Side-chain changes in a nanobody designed against SarZ

The target is the HTH-type transcriptional regulator SarZ from Macrococcus.

Target sequence: MSDGLLAIRNLQKLQSEWTTLSRKILKSYDITFPQFRVLNGMHELQASGKRMTQSMVSEHTGIDVMTLSTIIRNLENRRLIRRQESRSDTRAKNVYLTTIGLSFIEEMEPIIEQAADSFFEEFSSDLKNQFCQLY

Starting nanobody, numbered sequentially along the chain: QWQLVESGGGLVQAGGSLRLSCTASGFPFIVYANAWYRQTAGNEREWVAFIFMTGVIIYAKSVKGRFTISRDNAKNTVYLQMNSLKPEDTAVYYCATTALPRGSLYTKTYWGQGTPVTVSS

Computed backbone of the complex, before any changes:
């Protein structure tokens, strides 16, 4: 077996382990990991001063527009985000974090960061740095 | 009134053990996680351990293998068993609870007043 194929198998296993850990943490807060990704992405965009449409959140998070629309509806039902109609273009709705949503993601980001740090504790600093530098 | 009260701190020699307790009183709505943090003079609080409602536990690298977080739901108490203590573990230890309080839509973290731990060489 080539080193490349072995590395891909190990990356897939590592991703599966992270998915299992993060899902269980987020389940305590009644949130899924895709929902967390959207809230986190919106928080980053809001901090940058950029306007937020569903299309911009899709591009920033890498979540396709159809999947994102479902996630946004669920988050709006939980009052974590809201949508605001565009007067000039009904296809491009603005989205933003509510005060409840902002408070929630500000509590959750440090927790998920701490979990990620714990998850990578066994890795050498060099390997972690290589991962952080990939993009 | 919702309160967190830590106990079990004190002075111990390096290599020794202490067990910290954090007892909750009042009427929490939904508790999401319990945690221990610590703070040395002049520094920000740093996390030590979390136990989530789903049973997931995570530890800071500096304490993994030496410290154990646990919860006794019947006593409304969270514990931190600290073994193989080192002088760098000297800090004020705070328990924390992330919860959704009664009548609120905002998740909030509640803190105890802290219990000092000193580890002498």
């Amino acid at each position: 077996m080539s080193d490349g194929l072995l590395a891909i198998r190990n990356l897939q296993k590592l991703q599966s382990e992270w998915t299992t850990l993060s899902r269980k943490i987020l389940k305590s807060y009644d949130i899924t990991f895709p929902q967390f990704r959207v809230l986190n992405g919106m928080h980053e965009l809001q901090a940058s001063g950029k306007r937020m449409t569903q299309s911009m959140v899709s591009e920033h998070t890498g979540i396709d527009v159809m999947t994102l629309s479902t996630i946004i509806r669920n988050l709006e039902n939980r009052r974590l985000i809201r949508r605001q109609e565009s007067r000039s273009d009904t296809r491009a709705k603005n989205v933003y974090l509510t005060t409840i949503g902002l408070s929630f993601i500000e509590e959750m980001e440090p927790i998920i960061e701490q979990a990620a740090d714990s998850f990578f504790e066994e890795f050498s600093s060099d390997l972690k740095n290589q991962f952080c530098q990939l993009y | 009134q919702w309160q967190l009260v830590e106990s079990g701190g004190g002075l111990v020699q390096a290599g020794g053990s202490l067990r910290l307790s954090c007892t909750a009183s009042g009427f929490p709505f939904i508790v999401y996680a319990n945690a221990w943090y610590r703070q040395t003079a002049g520094n920000e609080r740093e996390w030590v351990a979390f136990i989530f409602m789903t049973g997931v536990i995570i530890y800071a690298k500096s304490v993994k293998g030496r410290f154990t977080i646990s919860r006794d739901n019947a006593k409304n108490t969270v514990y931190l068993q600290m073994n193989s203590l080192k002088p760098e573990d000297t800090a004020v230890y705070y328990c924390a609870t992330t919860a959704l309080p009664r009548g609120s839509l905002y998740t909030k973290t509640y803190w105890g007043q802290g219990t000092p731990v000193t580890v002498s060489s």

All structures and effects on binding described here are computed, not measured, and may be mistaken.

1. The starting nanobody is the first baseline. Phe52Arg changes a CDR2 residue whose ring rests against target Ile25, Tyr29 and Ile111. With this change, predicted binding comes out far weaker than for the baseline. The variant cannot be placed reliably on the target, probably because a charged group is poorly accommodated in such a nonpolar patch. Phe52 stays.

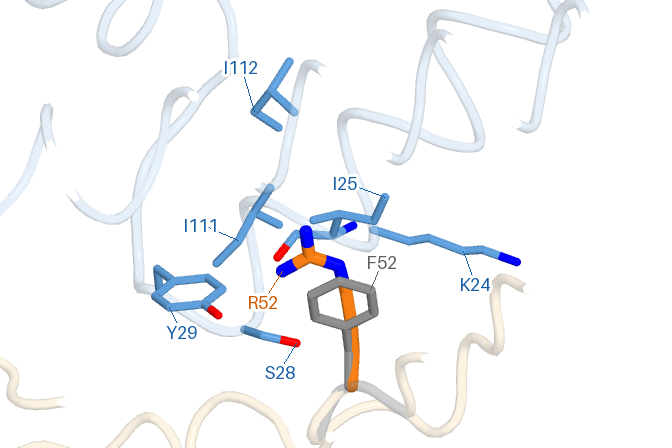
Phe52Arg laid onto the baseline pose, with the old side chain in gray, the new one in orange and target residues, including Ile25, Tyr29 and Ile111, in blue. Only one of the repeated predictions is pictured each time, with dashes for its possible hydrogen bonds; the text counts only contacts that most of the models share.

2. Phe52His offers a different ring to the same target residues, Ile25, Tyr29 and Ile111. Computed affinity after the change stands far below that of the baseline. Again no dependable binding geometry emerges. Histidine is smaller and more polar than phenylalanine, which suggests that aromatic character alone is not enough here.

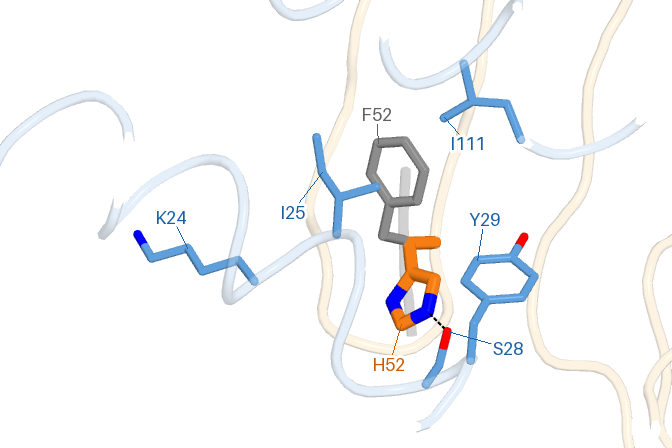
Phe52His, with target Lys24, Ile25, Ser28, Tyr29 and Ile111.

3. Ala33Thr changes a CDR1 residue that only grazes target Tyr29. The prediction makes this change a heavy loss for binding, and Ala33 is kept. The variant's position on the target is uncertain, so the cause can only be guessed: there may be too little room for a branched side chain.

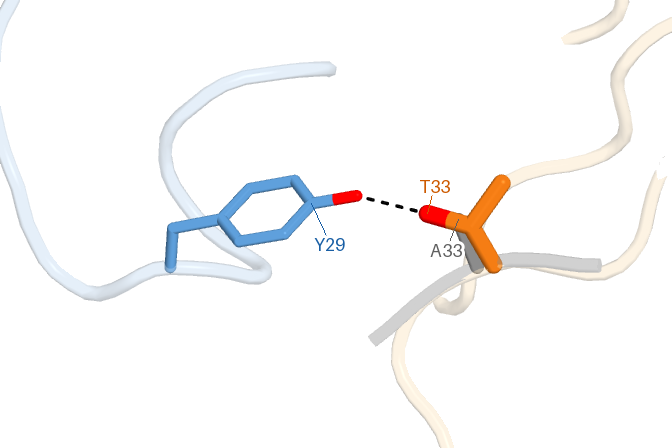
Ala33Thr beside target Tyr29.

4. Thr109Val, in CDR3, exchanges a hydroxyl for a methyl group on a residue that hydrogen-bonds to target Glu107. With valine in place, the target is expected to be engaged far less well than by the baseline. No trustworthy model of the complex results. Since valine has nearly the shape of threonine, the missing hydrogen bond is the likely cause, and Thr109 remains.

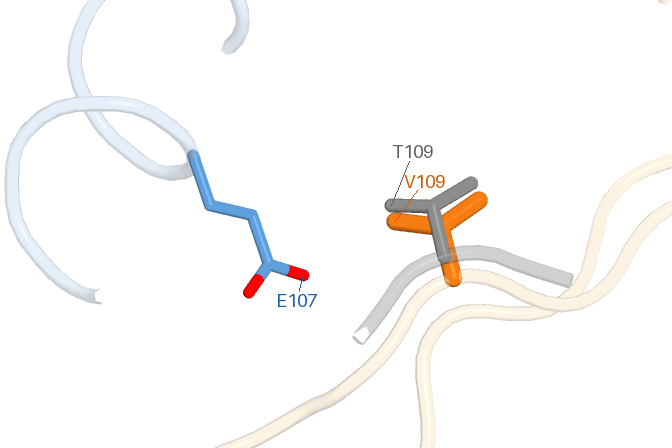
Thr109Val beside target Glu107.

5. Thr107Leu alters a CDR3 residue that makes only glancing contact with target Ser103, Phe104 and Glu107. With leucine, modelled binding comes out stronger than for the baseline. The new side chain settles against target Tyr29, Phe104 and Met108, apparently reaching a hydrophobic patch for which threonine is too short. Leu107 becomes part of the baseline.

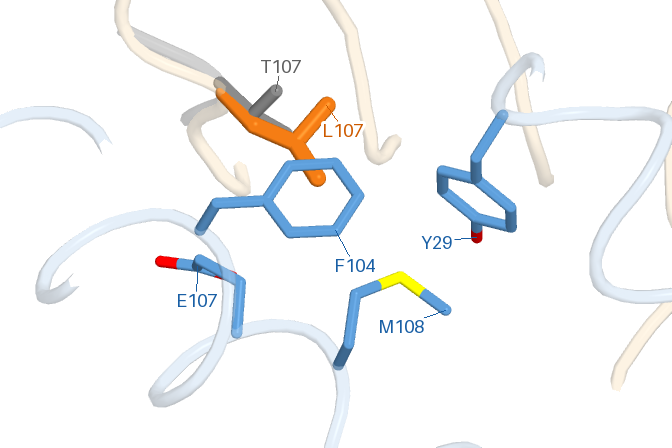
Thr107Leu, with target Tyr29, Phe104, Glu107 and Met108.

6. Leu107His replaces that leucine where it meets target Tyr29, Phe104 and Met108. Predicted affinity after the change stands far below that of the baseline. Histidine keeps these neighbors and adds a hydrogen bond to target Glu107. Elsewhere, binder Val56 reaches target Leu21, while binder Tyr106 loses its hydrogen bond and packing with target Thr99. The new bond probably cannot repay the cost of putting a polar ring in nonpolar surroundings and disturbing the adjacent residue. Leu107 is retained.

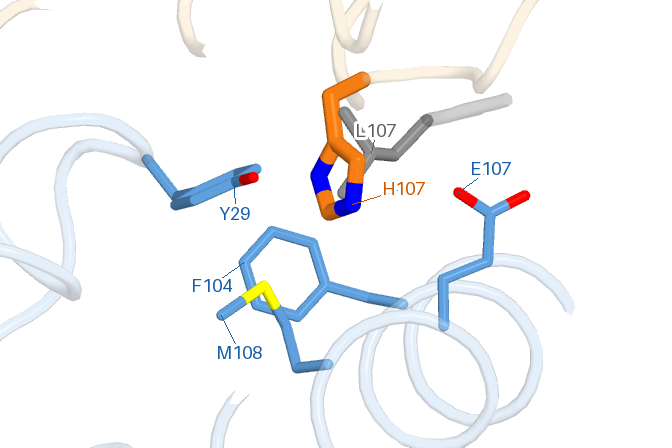
Leu107His, with target Tyr29, Phe104, Glu107 and Met108.

7. Pro28Thr changes a CDR1 residue with no lasting contact with the target. This change counts as roughly neutral for predicted binding. Threonine makes no steady contact either, and the loop seems not to depend on the rigidity of proline. The baseline keeps Pro28.

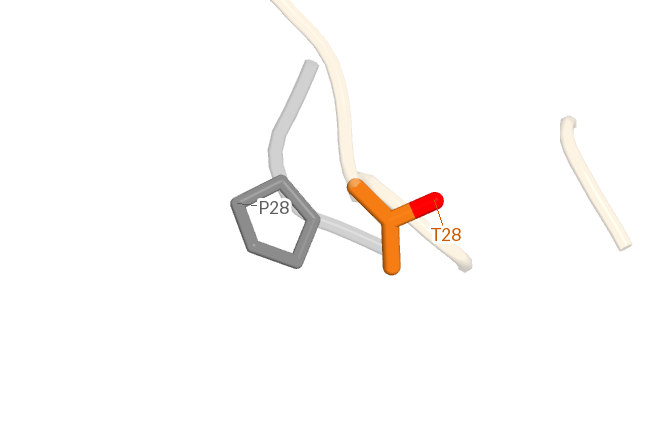
Pro28Thr, with no target residue near enough to be drawn.

8. Ile58Tyr alters a CDR2 residue lying along a target helix at Gln114, Ala115 and Ser118. With tyrosine in place, the target is predicted to be engaged far less well than by the baseline. The variant has no reliable binding arrangement to inspect. A plausible explanation is that the helix approaches too closely to admit a long, rigid ring. Ile58 stays.

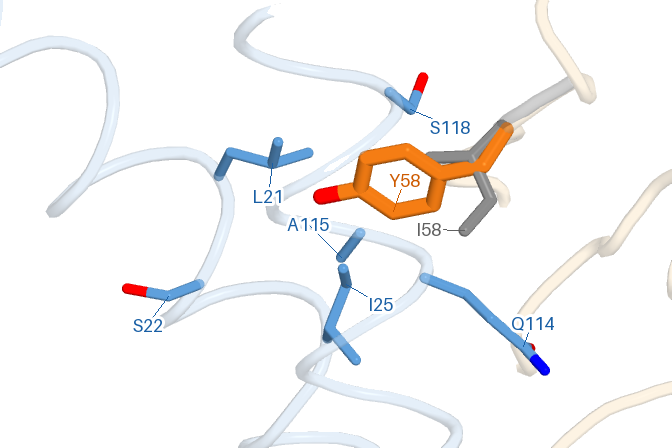
Ile58Tyr laid onto the baseline pose, with target residues including Ile25, Gln114, Ala115 and Ser118.

9. Met53Ser shortens a CDR2 residue that, in the baseline, only brushes target Ser28. With serine, computed binding comes out stronger than for the baseline. Ser53 hydrogen-bonds to target Ser28, the backbones of binder Val31 and Ala33 bond to target Ser28 and Tyr29 respectively, and Ala33 also packs against that tyrosine. In exchange, binder Phe52 leaves target Tyr29, and binder Thr54 gives up its bonds to target Ser28. The small polar side chain appears to let this target loop settle against CDR1. Ser53 joins Leu107 in the baseline.

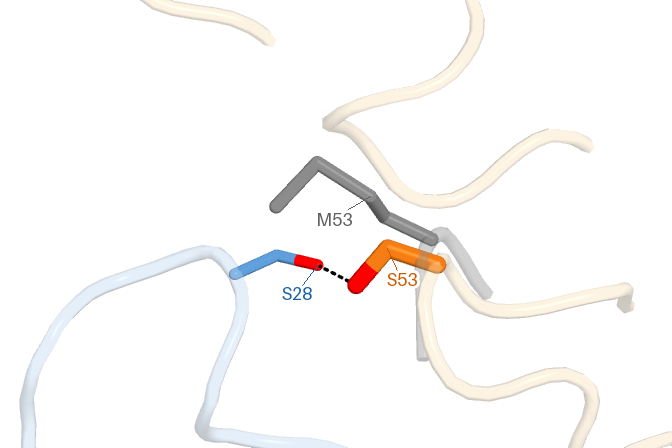
Met53Ser beside target Ser28.

10. Tyr106His changes a CDR3 residue that hydrogen-bonds to target Thr99 and lies against Thr99, Ile100 and Ser103. Expected affinity after the change stands about level with that of the baseline. Histidine reproduces both the bond and the packing, so either polar ring seems to suit this partly polar surface. With no clear gain, the baseline keeps Tyr106.

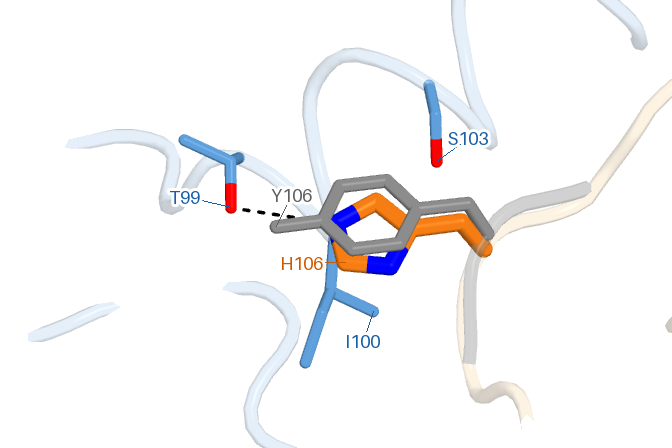
Tyr106His, with target Thr99, Ile100 and Ser103.

11. Thr98Gln lengthens a CDR3 residue that touches target Ile111 and bonds through its backbone to target Tyr29. The prediction marks this change as a loss for binding. Glutamine packs against target Tyr29 and hydrogen-bonds to it and to target Glu107, and binder Thr54 now touches target Ser28. However, the Ile111 contact disappears, along with the backbone bonds from binder positions 31, 33 and 98 and the packing of Ala33. The new interactions are probably worth less than the close fit they displace. Thr98 remains.

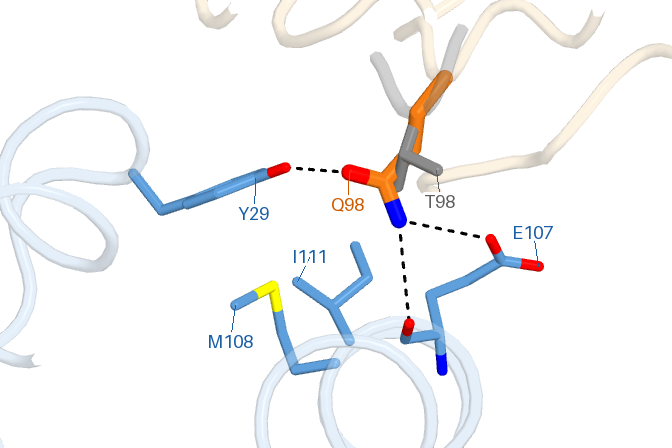
Thr98Gln, with target Tyr29, Glu107, Met108 and Ile111.

12. Tyr106Gly removes the side chain that bonds to target Thr99 and covers Ile100 and Ser103 on the same helix. With glycine in place, modelled engagement of the target is far poorer than for the baseline. Only a faint contact with target Ile100 survives at this position, and binder Ile58 loses touch with target Ser118. The lost packing and hydrogen bond likely account for the result, perhaps together with a more flexible CDR3. Tyr106 is kept.

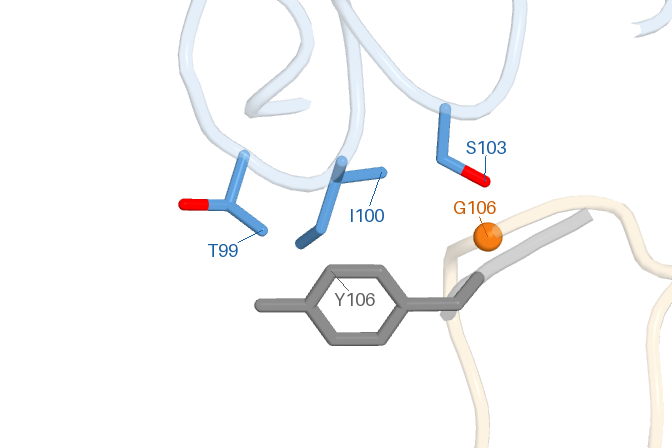
Tyr106Gly, with target Thr99, Ile100 and Ser103.

13. Phe52Tyr adds a hydroxyl to the CDR2 ring, which now sits against target Ile25 and Ile111. With tyrosine, predicted binding comes out weaker than for the baseline. The ring keeps both partners, but binder Phe50 loses its contact with target Ile111. The hydroxyl gains no hydrogen bond to the target and may be costly to bury or may disturb nearby packing. Phe52 stays.

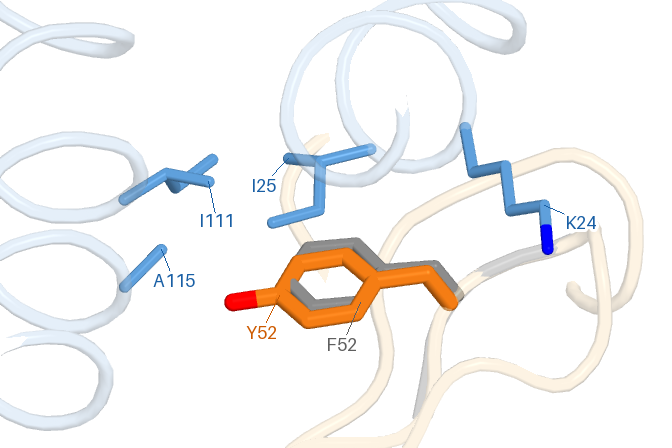
Phe52Tyr, with target Lys24, Ile25, Ile111 and Ala115.

14. Tyr32Ile replaces a CDR1 ring that leans on target Tyr29. Computed affinity after the change stands below that of the baseline. Isoleucine touches both Ser28 and Tyr29 of the target, but binder Val31 and Ala33 lose their hold on those residues. Binder Phe52 returns to target Tyr29, and binder Thr54 bonds again to target Ser28. This largely reverses the rearrangement of step 9, suggesting that the ring helps seat CDR1 against the target loop. Tyr32 is retained.

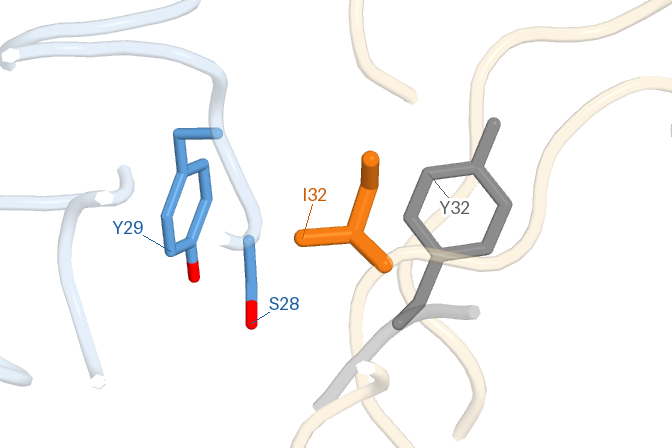
Tyr32Ile, with target Ser28 and Tyr29.

15. Thr109Tyr puts a large phenolic side chain in place of the CDR3 threonine bonded to target Glu107. This change ranks as a heavy loss for predicted binding. Tyrosine merely skims target Glu107 and Ile111, with no hydrogen bond. The backbone bonds from binder Val31, Ala33 and Thr98 also vanish, although CDR2 picks up contacts with target Ile25, Ser28 and Tyr29. Taken with step 4, this suggests that the position needs a hydroxyl on a short side chain. Thr109 stays.

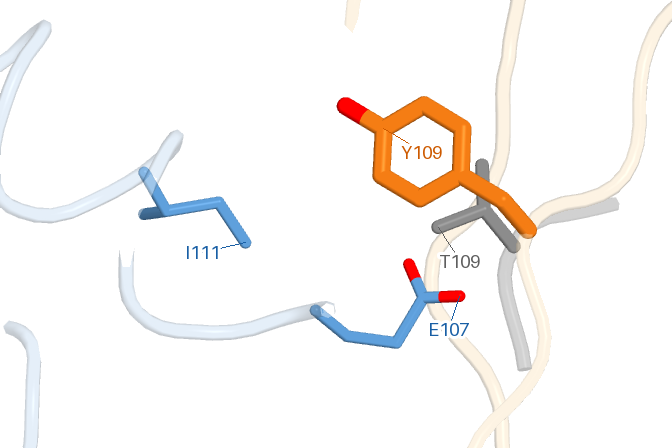
Thr109Tyr, with target Glu107 and Ile111.

16. Phe52Ile substitutes a branched aliphatic group for the ring touching target Ile25 and Ile111. With isoleucine in place, the target is expected to be engaged far less well than by the baseline. The side chain reaches Ile25 but not Ile111, and binder Val31 and Ala33 lose their contacts with the target loop. Binder Tyr32 and Thr54 now touch target Ser28, and framework Tyr37 bonds to target Gln114, apparently without compensating. Hydrophobicity seems insufficient without the reach of the ring, and Phe52 is kept.

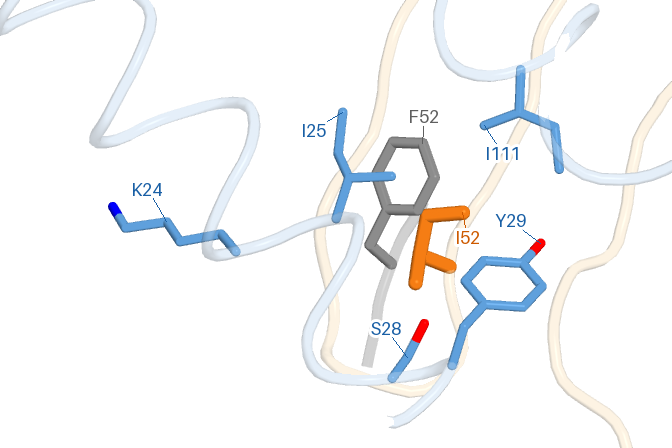
Phe52Ile, with target Lys24, Ile25, Ser28, Tyr29 and Ile111.

17. Ala33Ile enlarges the CDR1 residue that now packs against target Tyr29 and bonds to it through the backbone. With isoleucine, modelled binding comes out far weaker than for the baseline. The side chain touches target Tyr29 and Ile111, but the backbone bonds from binder positions 31, 33 and 98 are lost, as is the contact of binder Ile58 with target Ser118. The extra bulk probably props the surfaces apart, which would also fit step 3. Ala33 remains.

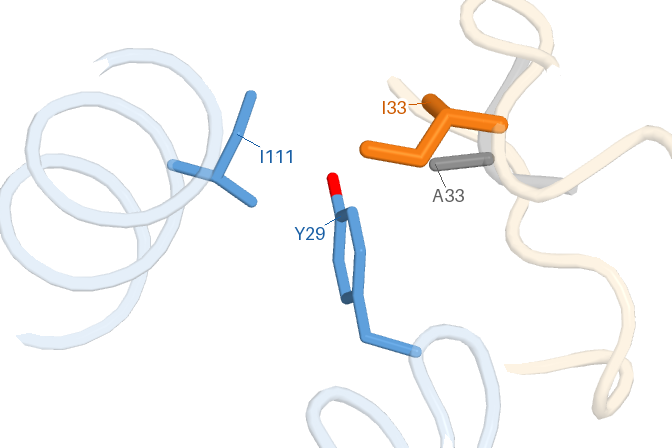
Ala33Ile, with target Tyr29 and Ile111.

The best design of the series carries Thr107Leu and Met53Ser. Its interface is modelled with confidence, and it is predicted to bind far better than the starting nanobody.

Final sequence: QWQLVESGGGLVQAGGSLRLSCTASGFPFIVYANAWYRQTAGNEREWVAFIFSTGVIIYAKSVKGRFTISRDNAKNTVYLQMNSLKPEDTAVYYCATTALPRGSLYLKTYWGQGTPVTVSS

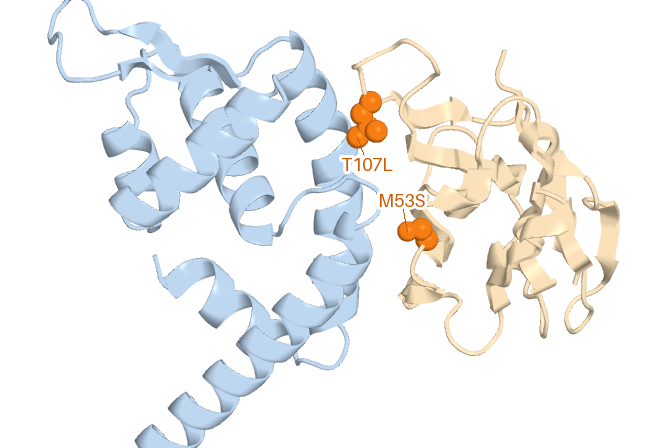
The whole final complex, with the target in pale blue, the nanobody in pale orange and the changed side chains, Ser53 and Leu107, as orange spheres.

Against SarZ, the predictions favor well-fitted nonpolar side chains on the hydrophobic faces of the helices. Binder position 52 prefers phenylalanine against target Ile25 and Ile111, with tyrosine worse and arginine, histidine and isoleucine far worse. Binder position 107 prefers leucine against target Tyr29, Phe104 and Met108, and position 58 prefers isoleucine to tyrosine beside target Ala115 and Ser118.

At the target's Ser28 and Tyr29 loop, they favor a close approach that allows backbone hydrogen bonds: a small alanine at binder position 33, a short polar serine at 53, threonine at 98 and a tyrosine ring at 32. Binder position 109 is best served by threonine, whose hydroxyl meets target Glu107. Binder position 106 calls for a ring able to hydrogen-bond to target Thr99, either tyrosine or histidine, while position 28, outside the interface, tolerates threonine as well as proline.

The predictions argue against polar groups in the hydrophobic patches, added bulk at binder positions 33, 58, 98 and 109, and removal of the ring at 106. They also show that an added contact need not improve a design when it comes at the expense of the fit around it.